# Mutating a minibinder against YhbS

The starting design is a helical, 71-residue minibinder against YhbS, a putative N-acetyltransferase from Paenibacillus.

Target sequence: MMTDINKIFIRNAVESEQDIIRAIVEEAYEEYARTMSDSMREEYNRRLVATLGIKESVERIVAESGGNIVGCVLLYHSTSSASERVVRNPGWAELRLLAVHPSTRGHGVGALLVQECIRRAQVNGERAIGLHTKDEMHSAVRLYERLGFTRFQDLDFSPASGVLLKGYCYNLDNR

Starting design: MSSFYQLLADPAEQGLVYEMFHLRMLYKEETDPEKKEEIKEAMEEAVEERRESGEVSEEYAEQYARKYIPQ

Co-folded model of the target and the binder:
Amino acid sequence: MMTDINKIFIRNAVESEQDIIRAIVEEAYEEYARTMSDSMREEYNRRLVATLGIKESVERIVAESGGNIVGCVLLYHSTSSASERVVRNPGWAELRLLAVHPSTRGHGVGALLVQECIRRAQVNGERAIGLHTKDEMHSAVRLYERLGFTRFQDLDFSPASGVLLKGYCYNLDNR
Amino acid sequence: MSSFYQLLADPAEQGLVYEMFHLRMLYKEETDPEKKEEIKEAMEEAVEERRESGEVSEEYAEQYARKYIPQ
């Protein structure tokens, strides 16, 4: 239970907090997961574990209030090119797994997490931040648009499931 | 706040999309034919690396090679 929502501290997660982060993501997604078939839920869980297991070029960022983690986000920095002879500058960062504990929604935690991702990508010299979502994620889409992300069709893709994931972009060039 | 649909694609698939997209942007901006060819080769290498490692399926690698790599 959070007791001091007005004091939000943004920091990197420590390794021991992986289970807490998974729990927050699961709780934040429960309303959507409730309508899934058993097989889709199994695949969703497998992908969540796989995503949280990636260590390379990722920052795990948490929002803390009153000693409790109340939100999280993963910021993937651009990977180096397959060939050094071509790529000289950082590419695009990727924002994934933005989640806010349901009991703390409406208090600006999501905005603080996204704004920190923007700050870090700028410091790291990335040209842009990309993300994927669907229109059904209404509050997330409103947040991203309010913070300056715009629809970016070139980033759209369909995973093997055939579901179209819509790309959004925050441009960091000339900022 | 929930990003449920982002979990319908695994991180390796999304990582390849971002790299290929970035390289295609560089390709479109480049005017030197030799450098354009180097960028195209980098796209081919990025796809091949993920395919060889098993990080992405053969079908997914082919789909995104067709989407991004210039003819």

All structures and binding outcomes here are computed predictions, not measurements. Residues belong to the binder unless introduced as the target's.

In helix 1, F4 and L7 settle into a hydrophobic patch around target Y29. Helix 2 lays Q14, V17, Y18 and F21 across target W92, E94, H132 and F157. Helix 3 meets target R85 and V86, while helix 4 follows the stretch from target D154 to F157. Each variant is built on the best design so far, the incumbent, and compared with it.

## P11L/K67R

Q: Does P11L/K67R at least match the incumbent's predicted binding?

A: No, it falls short, and the starting design stays. In that design, P11 rests on target I54 and K67 hydrogen-bonds to the backbone of target D156. The variant cannot be placed reliably, so its contacts offer no explanation.

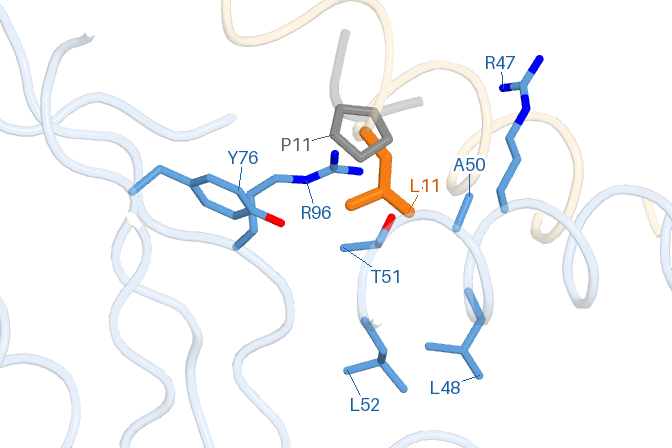
P11L overlaid on the earlier pose near target R47, A50 and T51, with the old side chain gray, the new one orange and target residues blue. Only one of the repeated predictions is pictured each time, with dashes for its possible hydrogen bonds; the text goes by what most predictions agree on, which may be fewer bonds.

## S3L/Y68N

Q: Should S3L/Y68N go into the affinity-maturation round?

A: It is optional, as predicted binding seems unaffected. S3 gives up hydrogen bonds to target Y29 and the L98 backbone, and Y68 its bond to the target D154 backbone. Neither replacement finds a lasting partner, but a new salt bridge from D10 to target R46 may compensate. The incumbent stays.

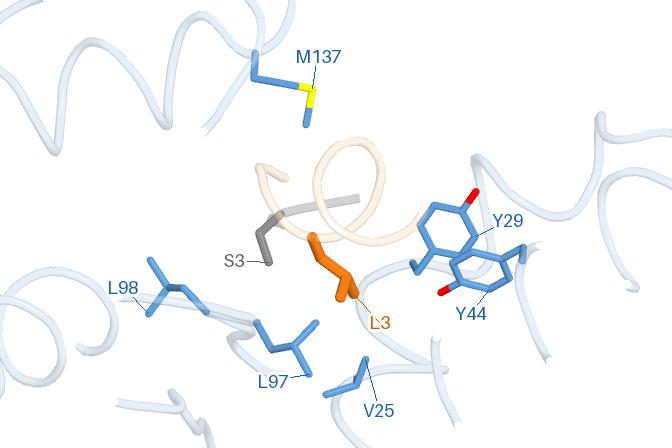
S3L beside target Y29, L97 and L98.

## Y18R/M43I

Q: What's the binding verdict on Y18R/M43I?

A: Indifferent: no real change is predicted, and the pair is not kept. Y18 lies against target W92, E94, H132 and L155, whereas R18, in a shifted pose, leans on target Y76 and E94. One set of contacts seems to stand in for another. Position 43 has no consistent contact either way.

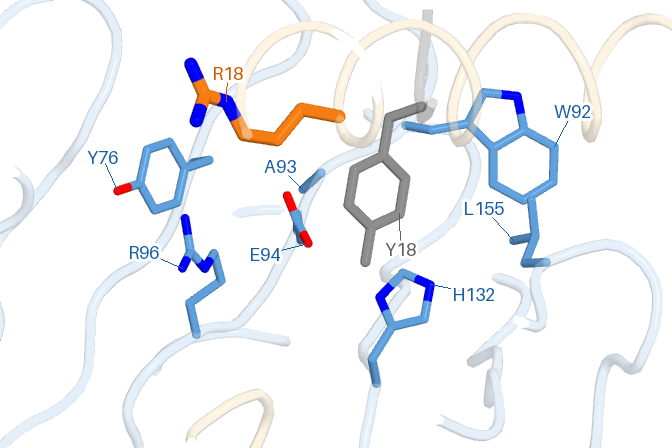
Y18R among target Y76, W92, E94 and H132.

## I39L

Q: Does I39L reduce the binder's affinity for the target?

A: No, predicted affinity stays about level, and I39 remains. Leucine loses isoleucine's contact with target V86, which suggests that this helix 3 contact contributes little.

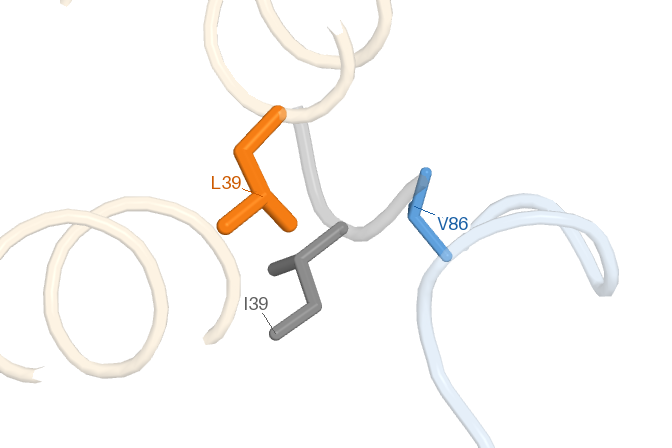
I39L next to target V86.

## Y60F

Q: Verdict on Y60F?

A: Beneficial for predicted binding, so this variant becomes the incumbent. In helix 4, Y60 only grazes target S158 and P159, while F60 sits against target F157 and P159. Removing the hydroxyl probably lets the ring fit this nonpolar surface better. Elsewhere, D10 gains a salt bridge with target R46.

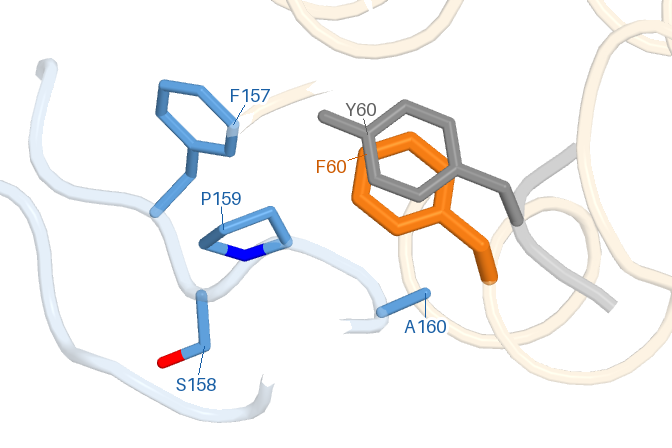
Y60F alongside target F157, S158 and P159.

## Q6D/E19V

Q: Does Q6D/E19V bind less well than the incumbent?

A: Yes, it is predicted to bind less well and is dropped. Q6 hydrogen-bonds to the backbone of target L95, L97 and H132, and E19 to target S80 and the S83 backbone. No dependable placement emerges for the variant. Aspartate may be too short, and valine's side chain cannot hydrogen-bond, but either mutation could be responsible.

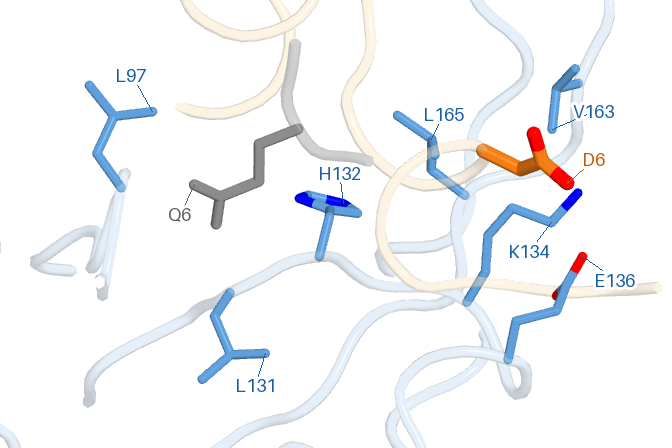
Q6D overlaid on the earlier pose near target L97, H132 and L165.

## A9F/A42M

Q: A binder at least as good as the incumbent is needed. Does A9F/A42M clear that bar?

A: No, its modelled binding falls short, and it is set aside. In the loop after helix 1, F9 keeps alanine's contacts with target F157 and P159 and adds target L165 and R96. Position 42 trades target V86 for R85. Meanwhile Q14 loses target F157 and Y64 its bond to target S158, so the added bulk may unsettle neighbouring contacts.

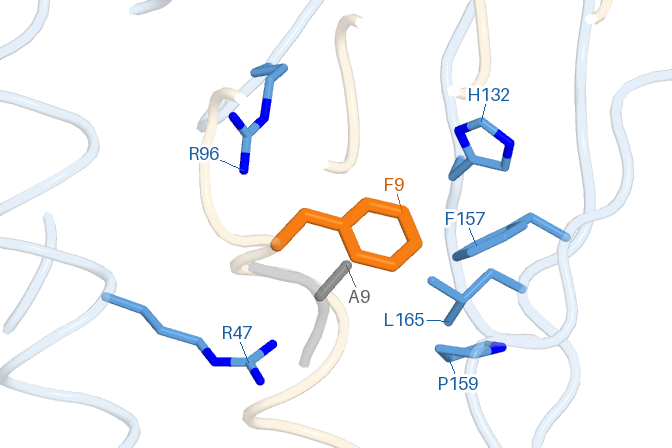
A9F among target R96, F157, P159 and L165.

## Y18R/L23S

Q: Should Y18R/L23S go into the affinity-maturation round?

A: Yes, it seems to boost predicted binding, and both mutations carry forward. R18 exchanges tyrosine's bonds to the target G130 and L131 backbone for a salt bridge with target E94 and hydrogen bonds to target S80 and the H77 backbone. These may outweigh the like charge of nearby target R96. S23 loses leucine's contact with target S83.

Y18R/M43I shows neither this salt bridge nor a gain, so the value of arginine appears to depend on its setting.

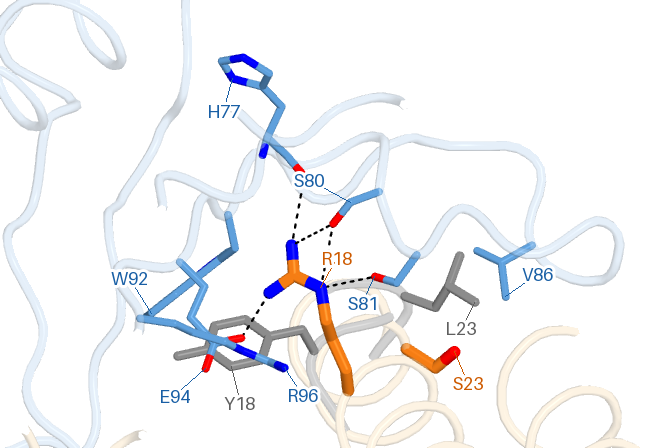
Y18R/L23S with target H77, S80, V86, E94 and R96.

## S2Q/R18N

Q: What's the binding verdict on S2Q/R18N?

A: Unfavorable: weaker binding is predicted, and the incumbent holds. The pose moves, and Q2 loses serine's contacts with target H132 and T133. N18 hydrogen-bonds to target E94 but, being short and neutral, lacks the salt bridge and the reach to target H77 and S80. Either loss could matter.

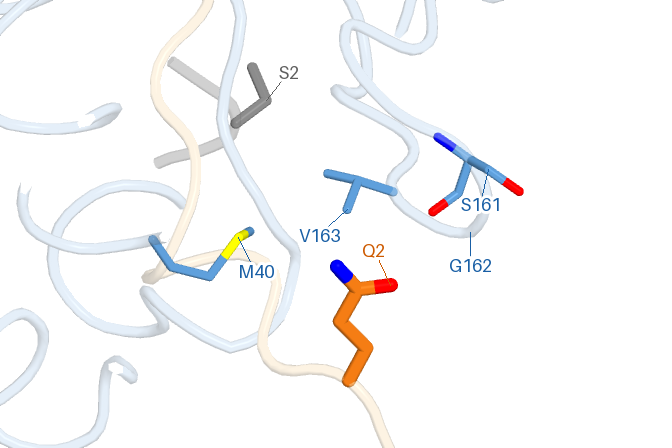
S2Q near target M40, S161 and V163, with the old binder overlaid on the new pose.

## V17R/Y64M

Q: Does V17R/Y64M reduce affinity for the target?

A: No, it greatly raises predicted affinity and becomes the incumbent. R17 keeps valine's contact with target F157 and joins R18 in pairing with target E94. Arginine plausibly suits this spot because its long stem can lie on the ring while its charged tip reaches the acid. M64 only brushes target F157 and loses tyrosine's bond to the target S158 backbone. The contacts point toward R17, though neither mutation is tested alone.

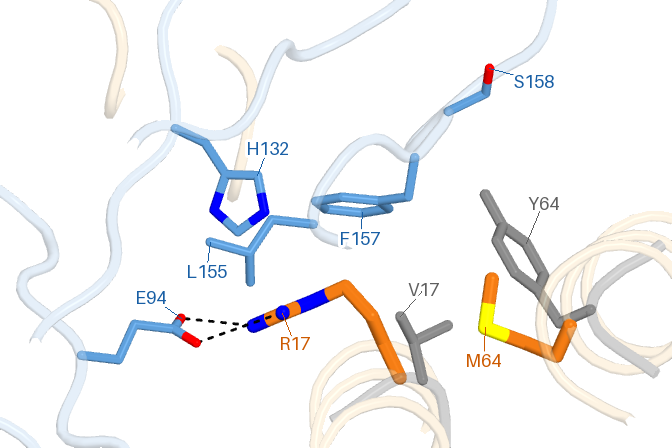
V17R/Y64M with target E94, F157 and S158.

## A9F/E19S

Q: Verdict on A9F/E19S?

A: Strongly detrimental to predicted binding, so neither is kept. F9 adds target F157 to alanine's contact with target P159, but nearby L7 loses its hold on target R47. S19 gives up glutamate's hydrogen bond to target S83 and scarcely reaches target S81. Both A9F variants fare worse, hinting at crowding, although each carries a second mutation.

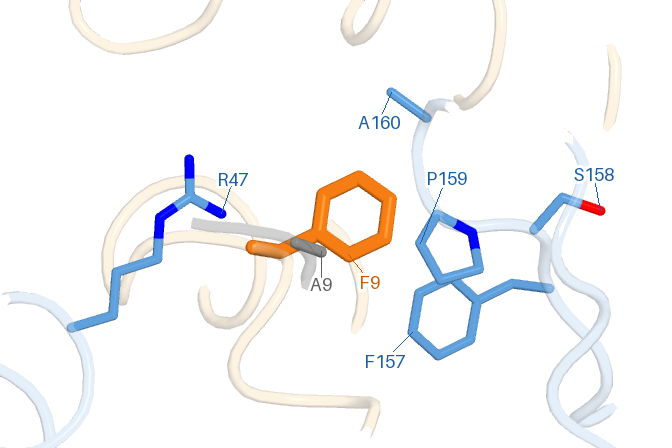
A9F beside target R47, F157 and P159.

## G15E

Q: Does G15E bind less well than the incumbent?

A: No, it is expected to bind about as well, and G15 stays. Glycine has no regular partner here, and glutamate merely skims target S80 and S81. A new salt bridge from D10 to target R47 brings no evident benefit.

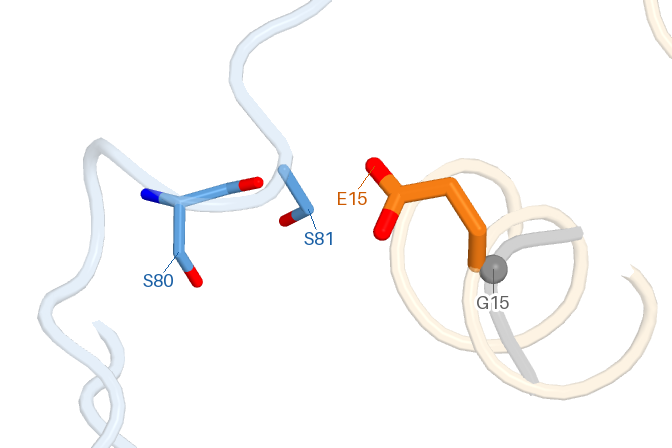
G15E near target S80 and S81.

## R18F/Q63R

Q: Does R18F/Q63R clear the bar set by the incumbent?

A: No, its predicted binding falls far short, and it is dropped. F18 fits against target Y76, W92, E94 and their neighbours, but forfeits the salt bridge to target E94 and the hydrogen bonds to target H77 and S80. R63 retains glutamine's bond to the target S158 backbone, without the packing. Ring contacts probably cannot replace arginine's polar network, though Q63R may share the blame.

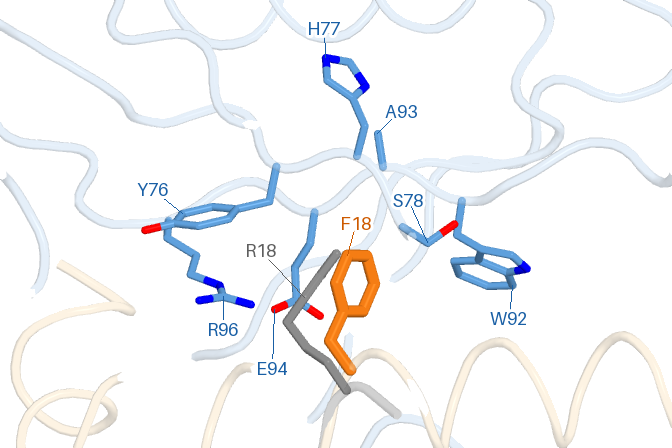
R18F among target Y76, H77, W92 and E94.

## S23L

Q: Should S23L go into the affinity-maturation round?

A: It is optional, since computed binding seems unaffected, and S23 stays. Leucine turns a glancing contact with target V86 into a fuller one, while L26 loses its own contact there. This neutral reversal suggests that R18 supplies the gain in Y18R/L23S, although the background now differs.

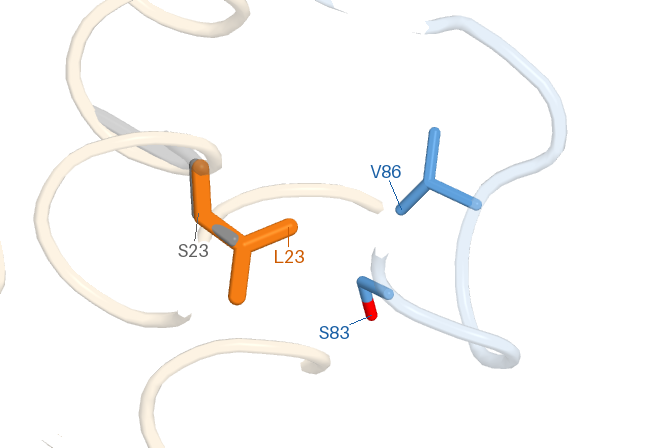
S23L beside target S83 and V86.

## D10S/R24H

Q: What's the binding verdict on D10S/R24H?

A: Favorable: stronger binding is predicted, making this the incumbent. R24 has no stable partner at this stage, whereas H24 touches and hydrogen-bonds to target D154. In the loop, D10 rests on target R47, which S10 hardly reaches. The histidine contact is a plausible cause, but the two effects are not separated.

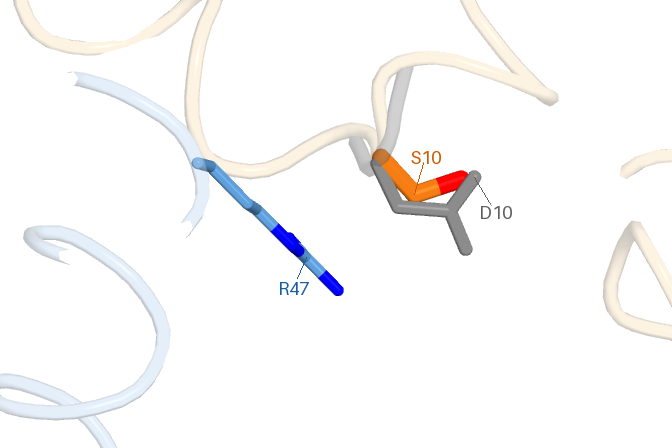
D10S next to target R47.

## G15D

Q: Does G15D reduce affinity for the target?

A: No, predicted affinity is essentially unchanged, and the incumbent stays. Neither glycine nor aspartate engages the target consistently. As with G15E, this helix 2 position seems too peripheral for an acid to matter.

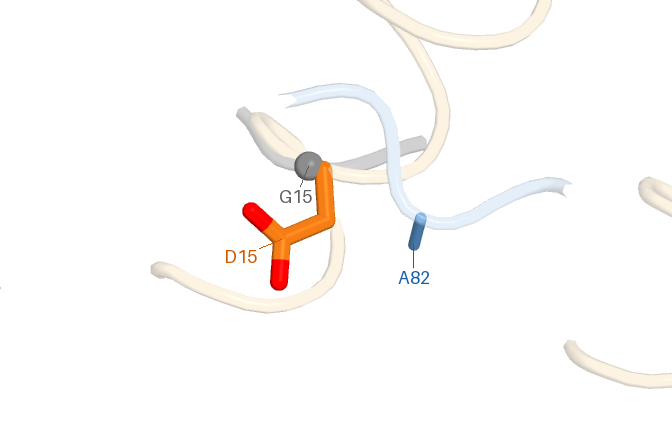
G15D near target A82.

## The final design

The best design overall is D10S/V17R/Y18R/L23S/R24H/Y60F/Y64M. It is predicted to bind far better than the start, with a confidently modelled interface.

Final sequence: MSSFYQLLASPAEQGLRREMFHSHMLYKEETDPEKKEEIKEAMEEAVEERRESGEVSEEFAEQMARKYIPQ

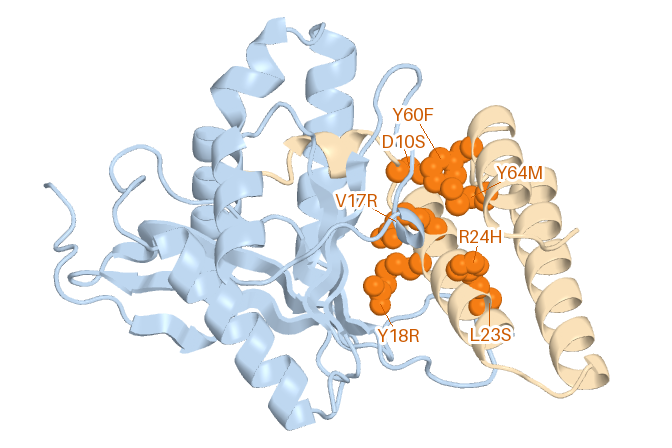
The whole final complex, with the target pale blue, the binder pale orange and side chains that differ from the start as orange spheres.

## What YhbS wants from a binder

In helix 1, the best design keeps hydrophobic F4 and L7 around target Y44, Y5 on target M137, and L8 on target V163, though none is varied here. Q6 supplies hydrogen bonds to target R96 and H132.

In helix 2, the predictions favor long, positive side chains at 17 and 18, both reaching target E94. Around them, E19 bonds to target S83 and R85, aromatic F21 covers target W92 and F152, and H24 hydrogen-bonds to target D154. In helix 4, they favor a nonpolar ring at 60 against target F157, the one gain traced to a lone mutation. The substitutions tried alone at 15, 23 and 39 matter little.

On the evidence of paired mutations, the predictions favor avoiding a bulky ring at 9, asparagine or phenylalanine in place of R18, leucine in place of P11, and replacements that remove the hydrogen bonds of S2, Q6 or E19.